# Designing a minibinder against a Bet v I/Major latex protein

The target is a Bet v I/Major latex protein domain-containing protein from Pentapetalae.

Target sequence: MGVFTYESEVTSSVPPAKMFKAAILDSDNLIPKIRPQDIKSVEILQGQGGPGTIKKIHFGEGRKFKSMTHRVDAIDKENFTFSYTVIDGDVLTSGIESISHELKVVASPDGGCIYKNTKKYHTKAGVEISEEHVKGGKEESLALFKAIEAYVLAHPDAY

Starting binder: GEEEEIEELQREIREELREQGAENLSLRISRVPYISEARGGKIITTVTVTLRYRDADGNNIGYTYTEDSEEPDRLIIRILRLFLRLLRN

All structures and binding effects described here are computed predictions, not measurements.

## Binder strand 3 and helix 2

Trial 1 makes N59H and L86D in the starting binder, our first template, and predicted affinity is far lower. In the template, Asn59 of strand 3 rests on target Val10, while Leu86 of helix 2 lies against target Phe4, Glu131 and Val134. The variant cannot be placed reliably. A carboxylate beside hydrophobic side chains and a glutamate is a likely liability, though either edit could be responsible. Edits carry forward only when they improve on the template, so both are dropped.

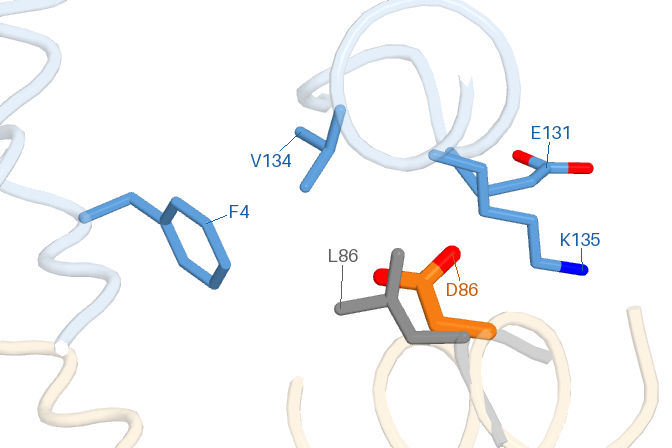
L86D, overlaid on the template's pose, with the old side chain gray, the new one orange, and target Phe4, Glu131, Val134 and Lys135 blue. These views use one predicted model apiece and draw its polar contacts as dashes; only those that persist from model to model count as bonds in the text.

Trial 2 combines Y63K and E67Y, giving a much poorer predicted binder. The template's Tyr63 covers target Phe4 and Tyr6 and hydrogen-bonds to Lys138; its Glu67 touches target Gly2 and bonds to the Gly126 backbone. No dependable pose emerges, but lysine plausibly suits neither the aromatic patch nor the nearby positive charge.

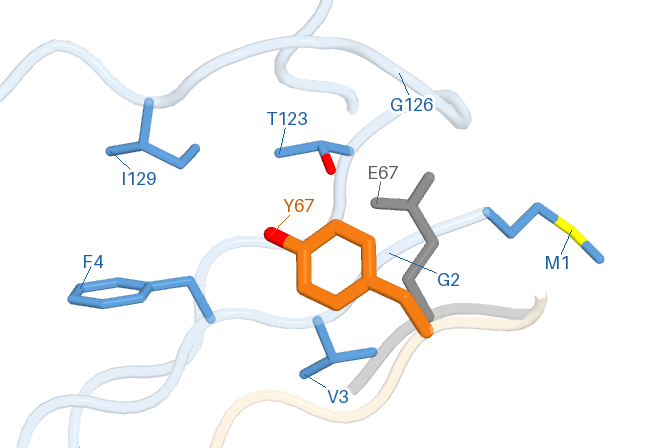
E67Y, overlaid on the template's pose, near target Gly2 and Gly126.

In trial 3, R88I and N89E leave predicted affinity about the same. Binder residue 88 bonds to target Lys135 through its backbone, which isoleucine can also do, and residue 89 only grazes that lysine in either form.

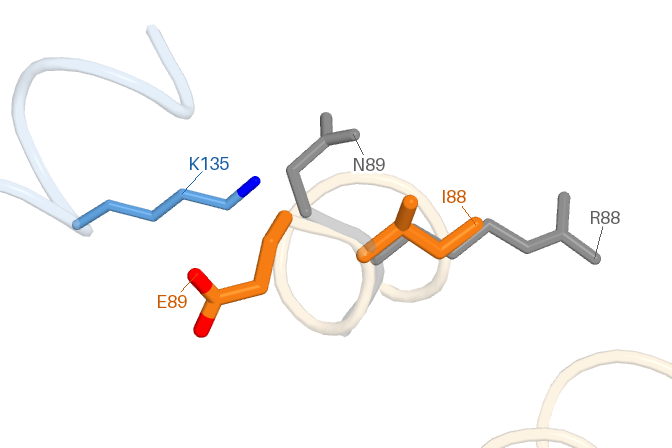
R88I and N89E beside target Lys135.

## Along the target's first strand

With R52K and Y65F in trial 4, the modelled interaction gets weaker. Arg52, on binder strand 2, forms a salt bridge with target Glu7 that the shorter lysine does not reproduce. Phe65 still lies on target Phe4 but, lacking a hydroxyl, loses the hydrogen bond to the target's Val127 backbone. Binder Arg88 also releases target Lys135. Any of these losses may contribute.

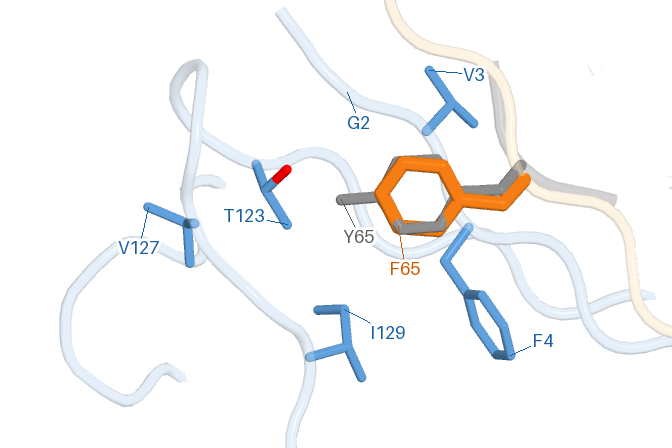
Y65F with target Phe4, Val127 and Ile129.

Trial 5 introduces N60F and G62Y, and is far inferior by the score. Both positions keep their backbone pairing, with target Glu9 and Glu7 respectively, but Asn60's additional bond to Glu9 disappears. Tyr62 leans on Glu7, which loses its salt bridge to binder Arg52. Packing on target Ser8 and Val10 also goes, although binder Arg78 gains target Gly126. The large rings may crowd their neighbours.

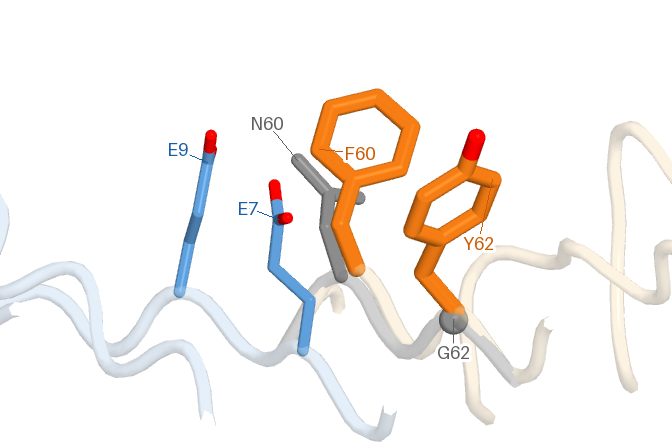
N60F and G62Y opposite target Glu9 and Glu7.

## Around target Phe4

Trial 6 makes the single edit L86I, and predicted affinity is higher. Isoleucine keeps target Phe4 and Val134 but leaves Glu131, while binder Leu82 gains target Ile129. Branching nearer the backbone may seat the helix better, even though hydrogen bonds to target Lys135 and Lys138 are lost. This variant becomes the template.

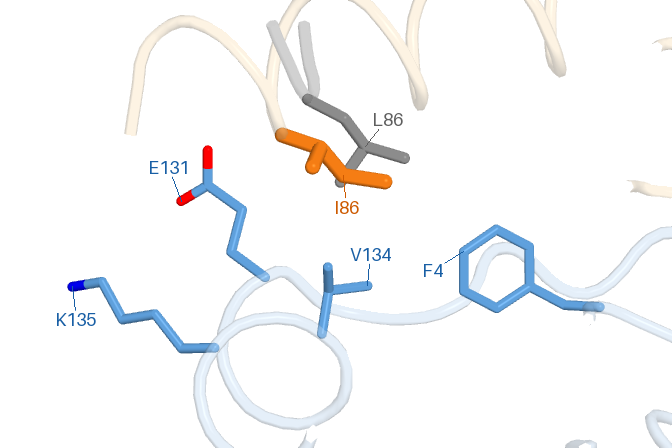
L86I among target Phe4, Glu131, Val134 and Lys135.

Trial 7 pairs N59K with T66M, and the modelled interaction gets much weaker. These positions lie toward opposite ends of strand 3: Asn59 on target Val10, and Thr66 paired with the backbone of target Val3. Threonine favors strands, so replacing it may loosen the pairing, but without a trustworthy pose the cause stays open.

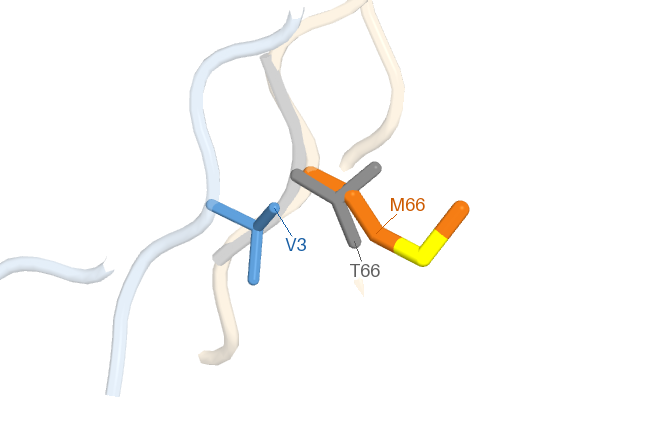
T66M, overlaid on the template's pose, beside target Val3.

After D68N and R78Y in trial 8, the design is comparable by the score. Binder residue 68 hardly reaches target Met1 either way. On helix 2, Tyr78 trades arginine's contacts with target Gly126 for packing on Glu128, and binder Tyr65 loses its bond to target Val127. These changes may roughly cancel.

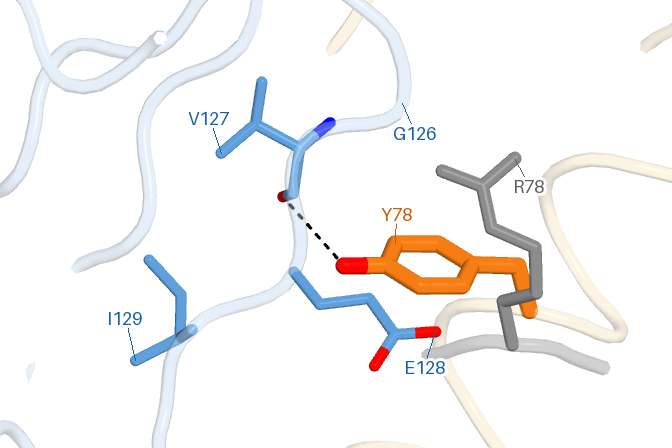
R78Y by the target loop from Gly126 to Ile129.

## The middle of binder strand 3

Trial 9, I61R with Y63V, yields a far poorer predicted binder. Ile61 touches target Ser8 and Leu142, whereas arginine keeps only Ser8. Val63 still reaches target Phe4 and Tyr6 but offers less surface than a ring. Binder Asn59, Leu82 and Phe83 lose packing too, suggesting a widely disturbed fit.

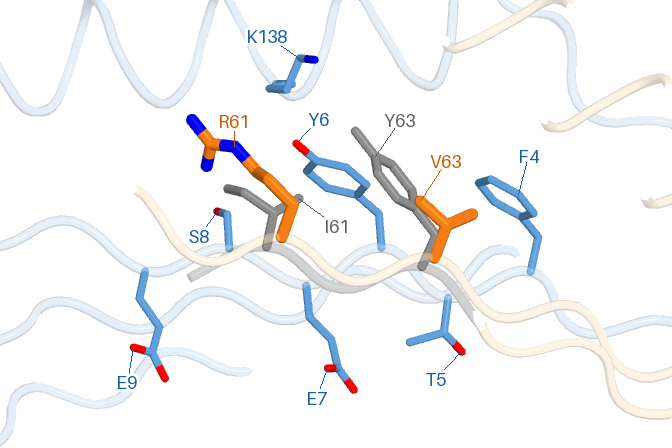
I61R and Y63V facing target Phe4, Tyr6 and Ser8.

Trial 10 makes T64I and I86L, with little change in predicted affinity. Ile64 keeps the backbone pairing with target Thr5 and adds packing on Thr5 and Glu7. Leu86 regains target Glu131, and binder Leu82 loses target Ile129. Since this undoes trial 6, Ile64 may be compensating, but it is not tested alone. The template keeps Thr64 and Ile86.

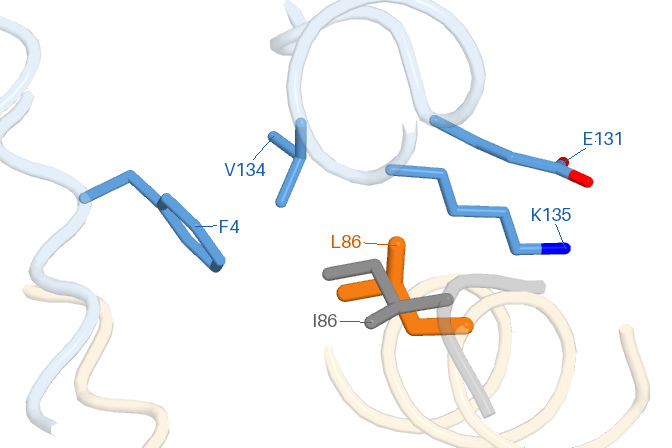
I86L with target Phe4, Glu131 and Val134.

## Binder loops

L25I and E37Q, in trial 11, give an equivalent predicted binder. Neither loop position has a lasting contact with the target before or after. Binder Glu67 slips off target Ala125, apparently at little cost.

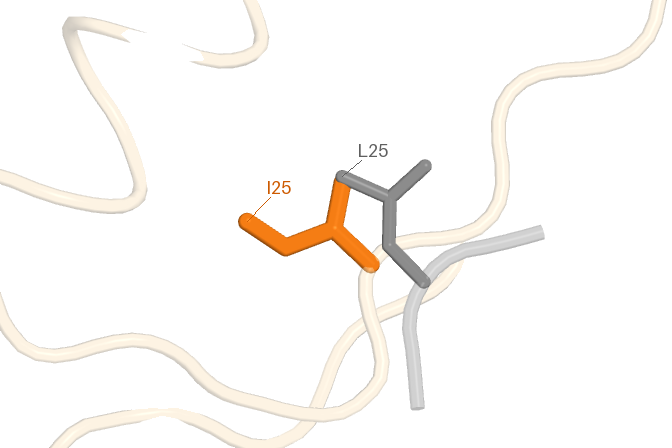
L25I, with no target residue near enough to draw.

## Between the target's strand and helix

Trial 12 tests I61V alone, and predicted affinity is much lower. Isoleucine reaches target Ser8 and Leu142; valine, one carbon smaller, merely skims Tyr6, Glu7 and Ser8. Binder Tyr63 regains its bond to target Lys138 without rescuing the design. Hydrophobic reach at position 61 appears to matter greatly.

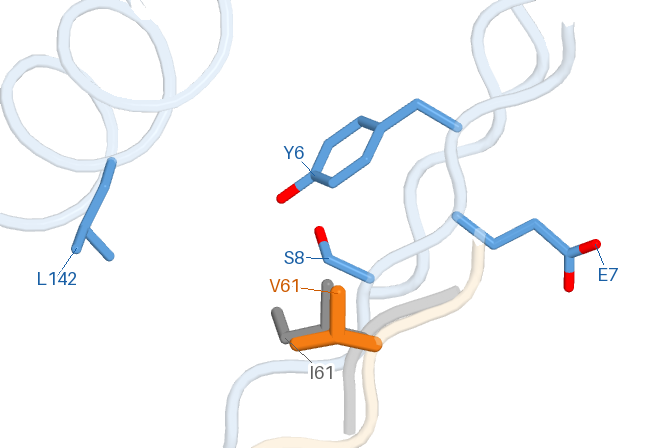
I61V near target Tyr6, Glu7, Ser8 and Leu142.

Trial 13 brings D55E and R85I, and the modelled interaction gets stronger. On strand 2, Asp55 has no stable partner, but the longer glutamate forms a salt bridge with target Lys138. On helix 2, Ile85 gives up arginine's salt bridge to target Glu128 and stays against Glu131. Binder Tyr65 adds packing on target Gly2 and Val3, while hydrogen bonds to target Gly126 and Val127 disappear. The new charge pair and packing could both help, and the credit cannot be divided. Both edits enter the template.

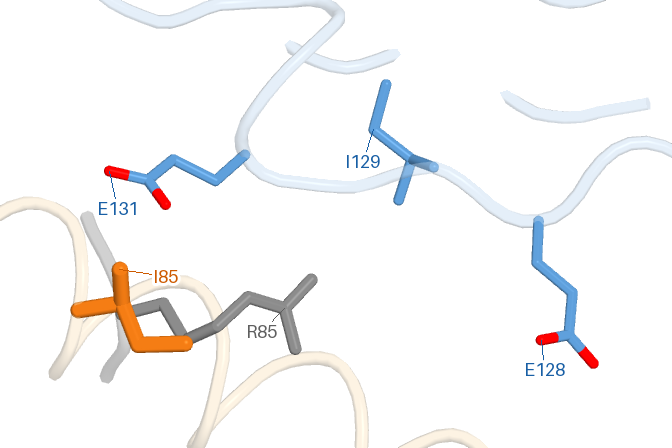
R85I beside target Glu128, Ile129 and Glu131.

The variant in trial 14, R52S with Y63L, is inferior by the score. Serine is short and uncharged, so the salt bridge to target Glu7 vanishes. Leu63 still covers target Phe4 and Tyr6, but binder Tyr65 withdraws from target Gly2, Val3 and Ile129. Either edit could account for the decline.

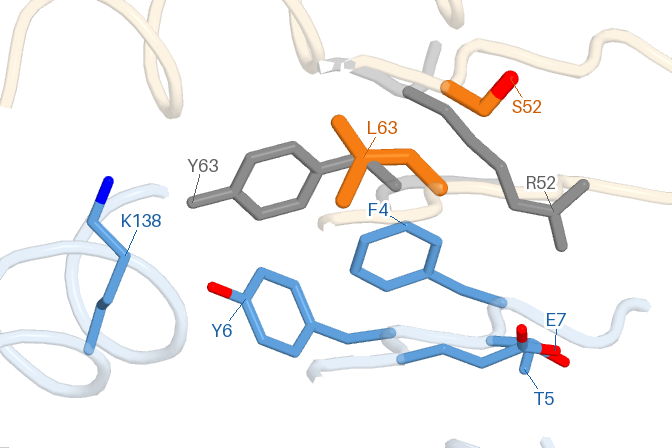
R52S and Y63L with target Phe4, Tyr6 and Glu7.

Trial 15 combines I61V and T64S, producing a poorer predicted binder. Ile61 now rests on target Ser8 and Lys138, which valine only brushes. Ser64 preserves the backbone pairing with target Thr5. Given trial 12, the shortened residue 61 is the likelier cause.

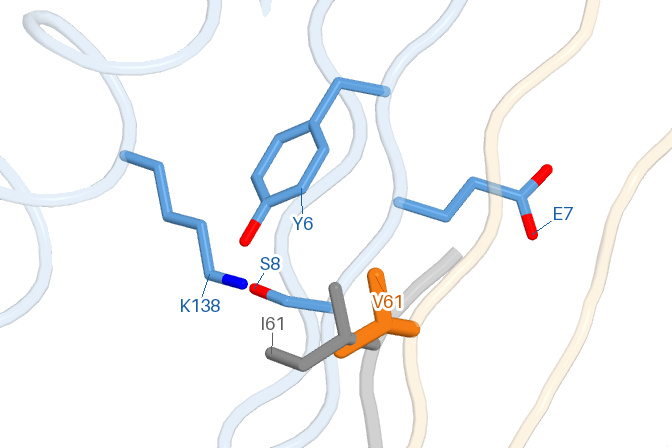
I61V near target Tyr6, Glu7, Ser8 and Lys138.

## The target loop around Ile129

Trial 16 makes L82Y, and predicted affinity is lower. Leucine fits against target Phe4, Ile129, Ser130 and Glu131. Tyrosine keeps Phe4 and Ile129, bonds to the Ile129 backbone, and exchanges Ser130 and Glu131 for Glu128. Meanwhile binder Arg78 loses its packing and salt bridge with Glu128. The ring seems to displace more than its hydrogen bond repays.

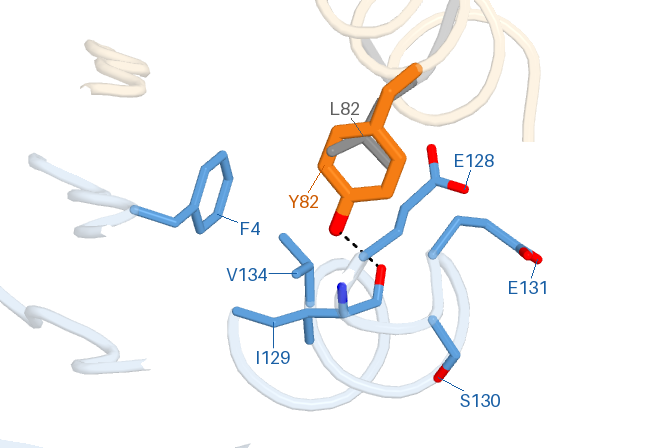
L82Y among target Phe4, Glu128, Ile129, Ser130 and Glu131.

With R52M and Y65R in trial 17, the modelled interaction gets far weaker. Neutral methionine loses the link to target Glu7. Arg65 retains target Phe4 and bonds to Thr123 and the Val127 backbone, but abandons Gly2, Val3 and Ile129. Binder Leu82 also leaves target Ile129, Ser130 and Glu131. The new polar contacts apparently cannot replace the lost packing and salt bridge.

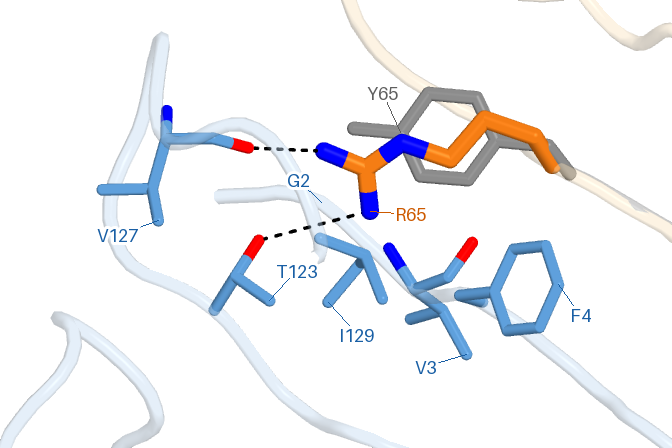
Y65R with target Phe4, Thr123, Val127 and Ile129.

## The whole interface

The best design comes from trial 13 and carries D55E, R85I and L86I. It is a far better predicted binder than the start, with a confidently modelled interface.

Final binder: GEEEEIEELQREIREELREQGAENLSLRISRVPYISEARGGKIITTVTVTLRYREADGNNIGYTYTEDSEEPDRLIIRILRLFLIILRN

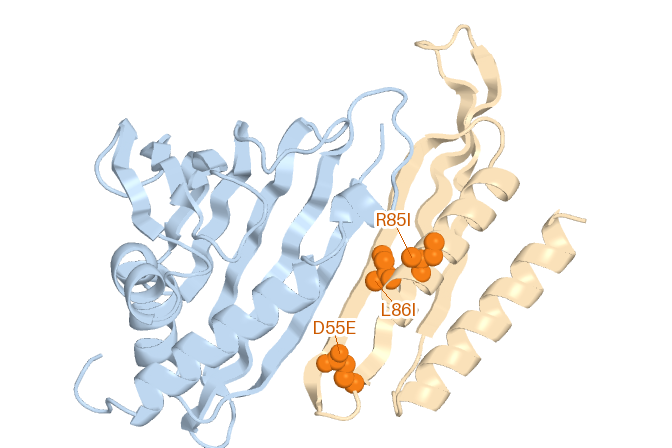
The final complex, with the target pale blue, the binder pale orange, and side chains changed from the start as orange spheres.

The predictions favor a binder strand whose residues 60, 62, 64 and 66 pair with the backbone of target Glu9, Glu7, Thr5 and Val3. Along it, they favor isoleucine's reach at 61 and tyrosines at 63 and 65. Those rings join binder Leu82, Phe83 and Ile86 in a hydrophobic cluster around target Phe4, with binder Ile85 alongside. Long charged side chains suit the flanks, where binder Arg52, Glu55 and Arg78 meet target Glu7, Lys138 and Glu128, though Arg78 appears replaceable in an earlier template.

The clearest things to avoid are valine at binder position 61 and tyrosine at 82. Paired edits also argue, less decisively, against charges in the hydrophobic cluster, large rings at 60 and 62, and replacing binder Arg52, Asn59 or Thr66. The edits tried in the binder's loops and at its C-terminus make little predicted difference.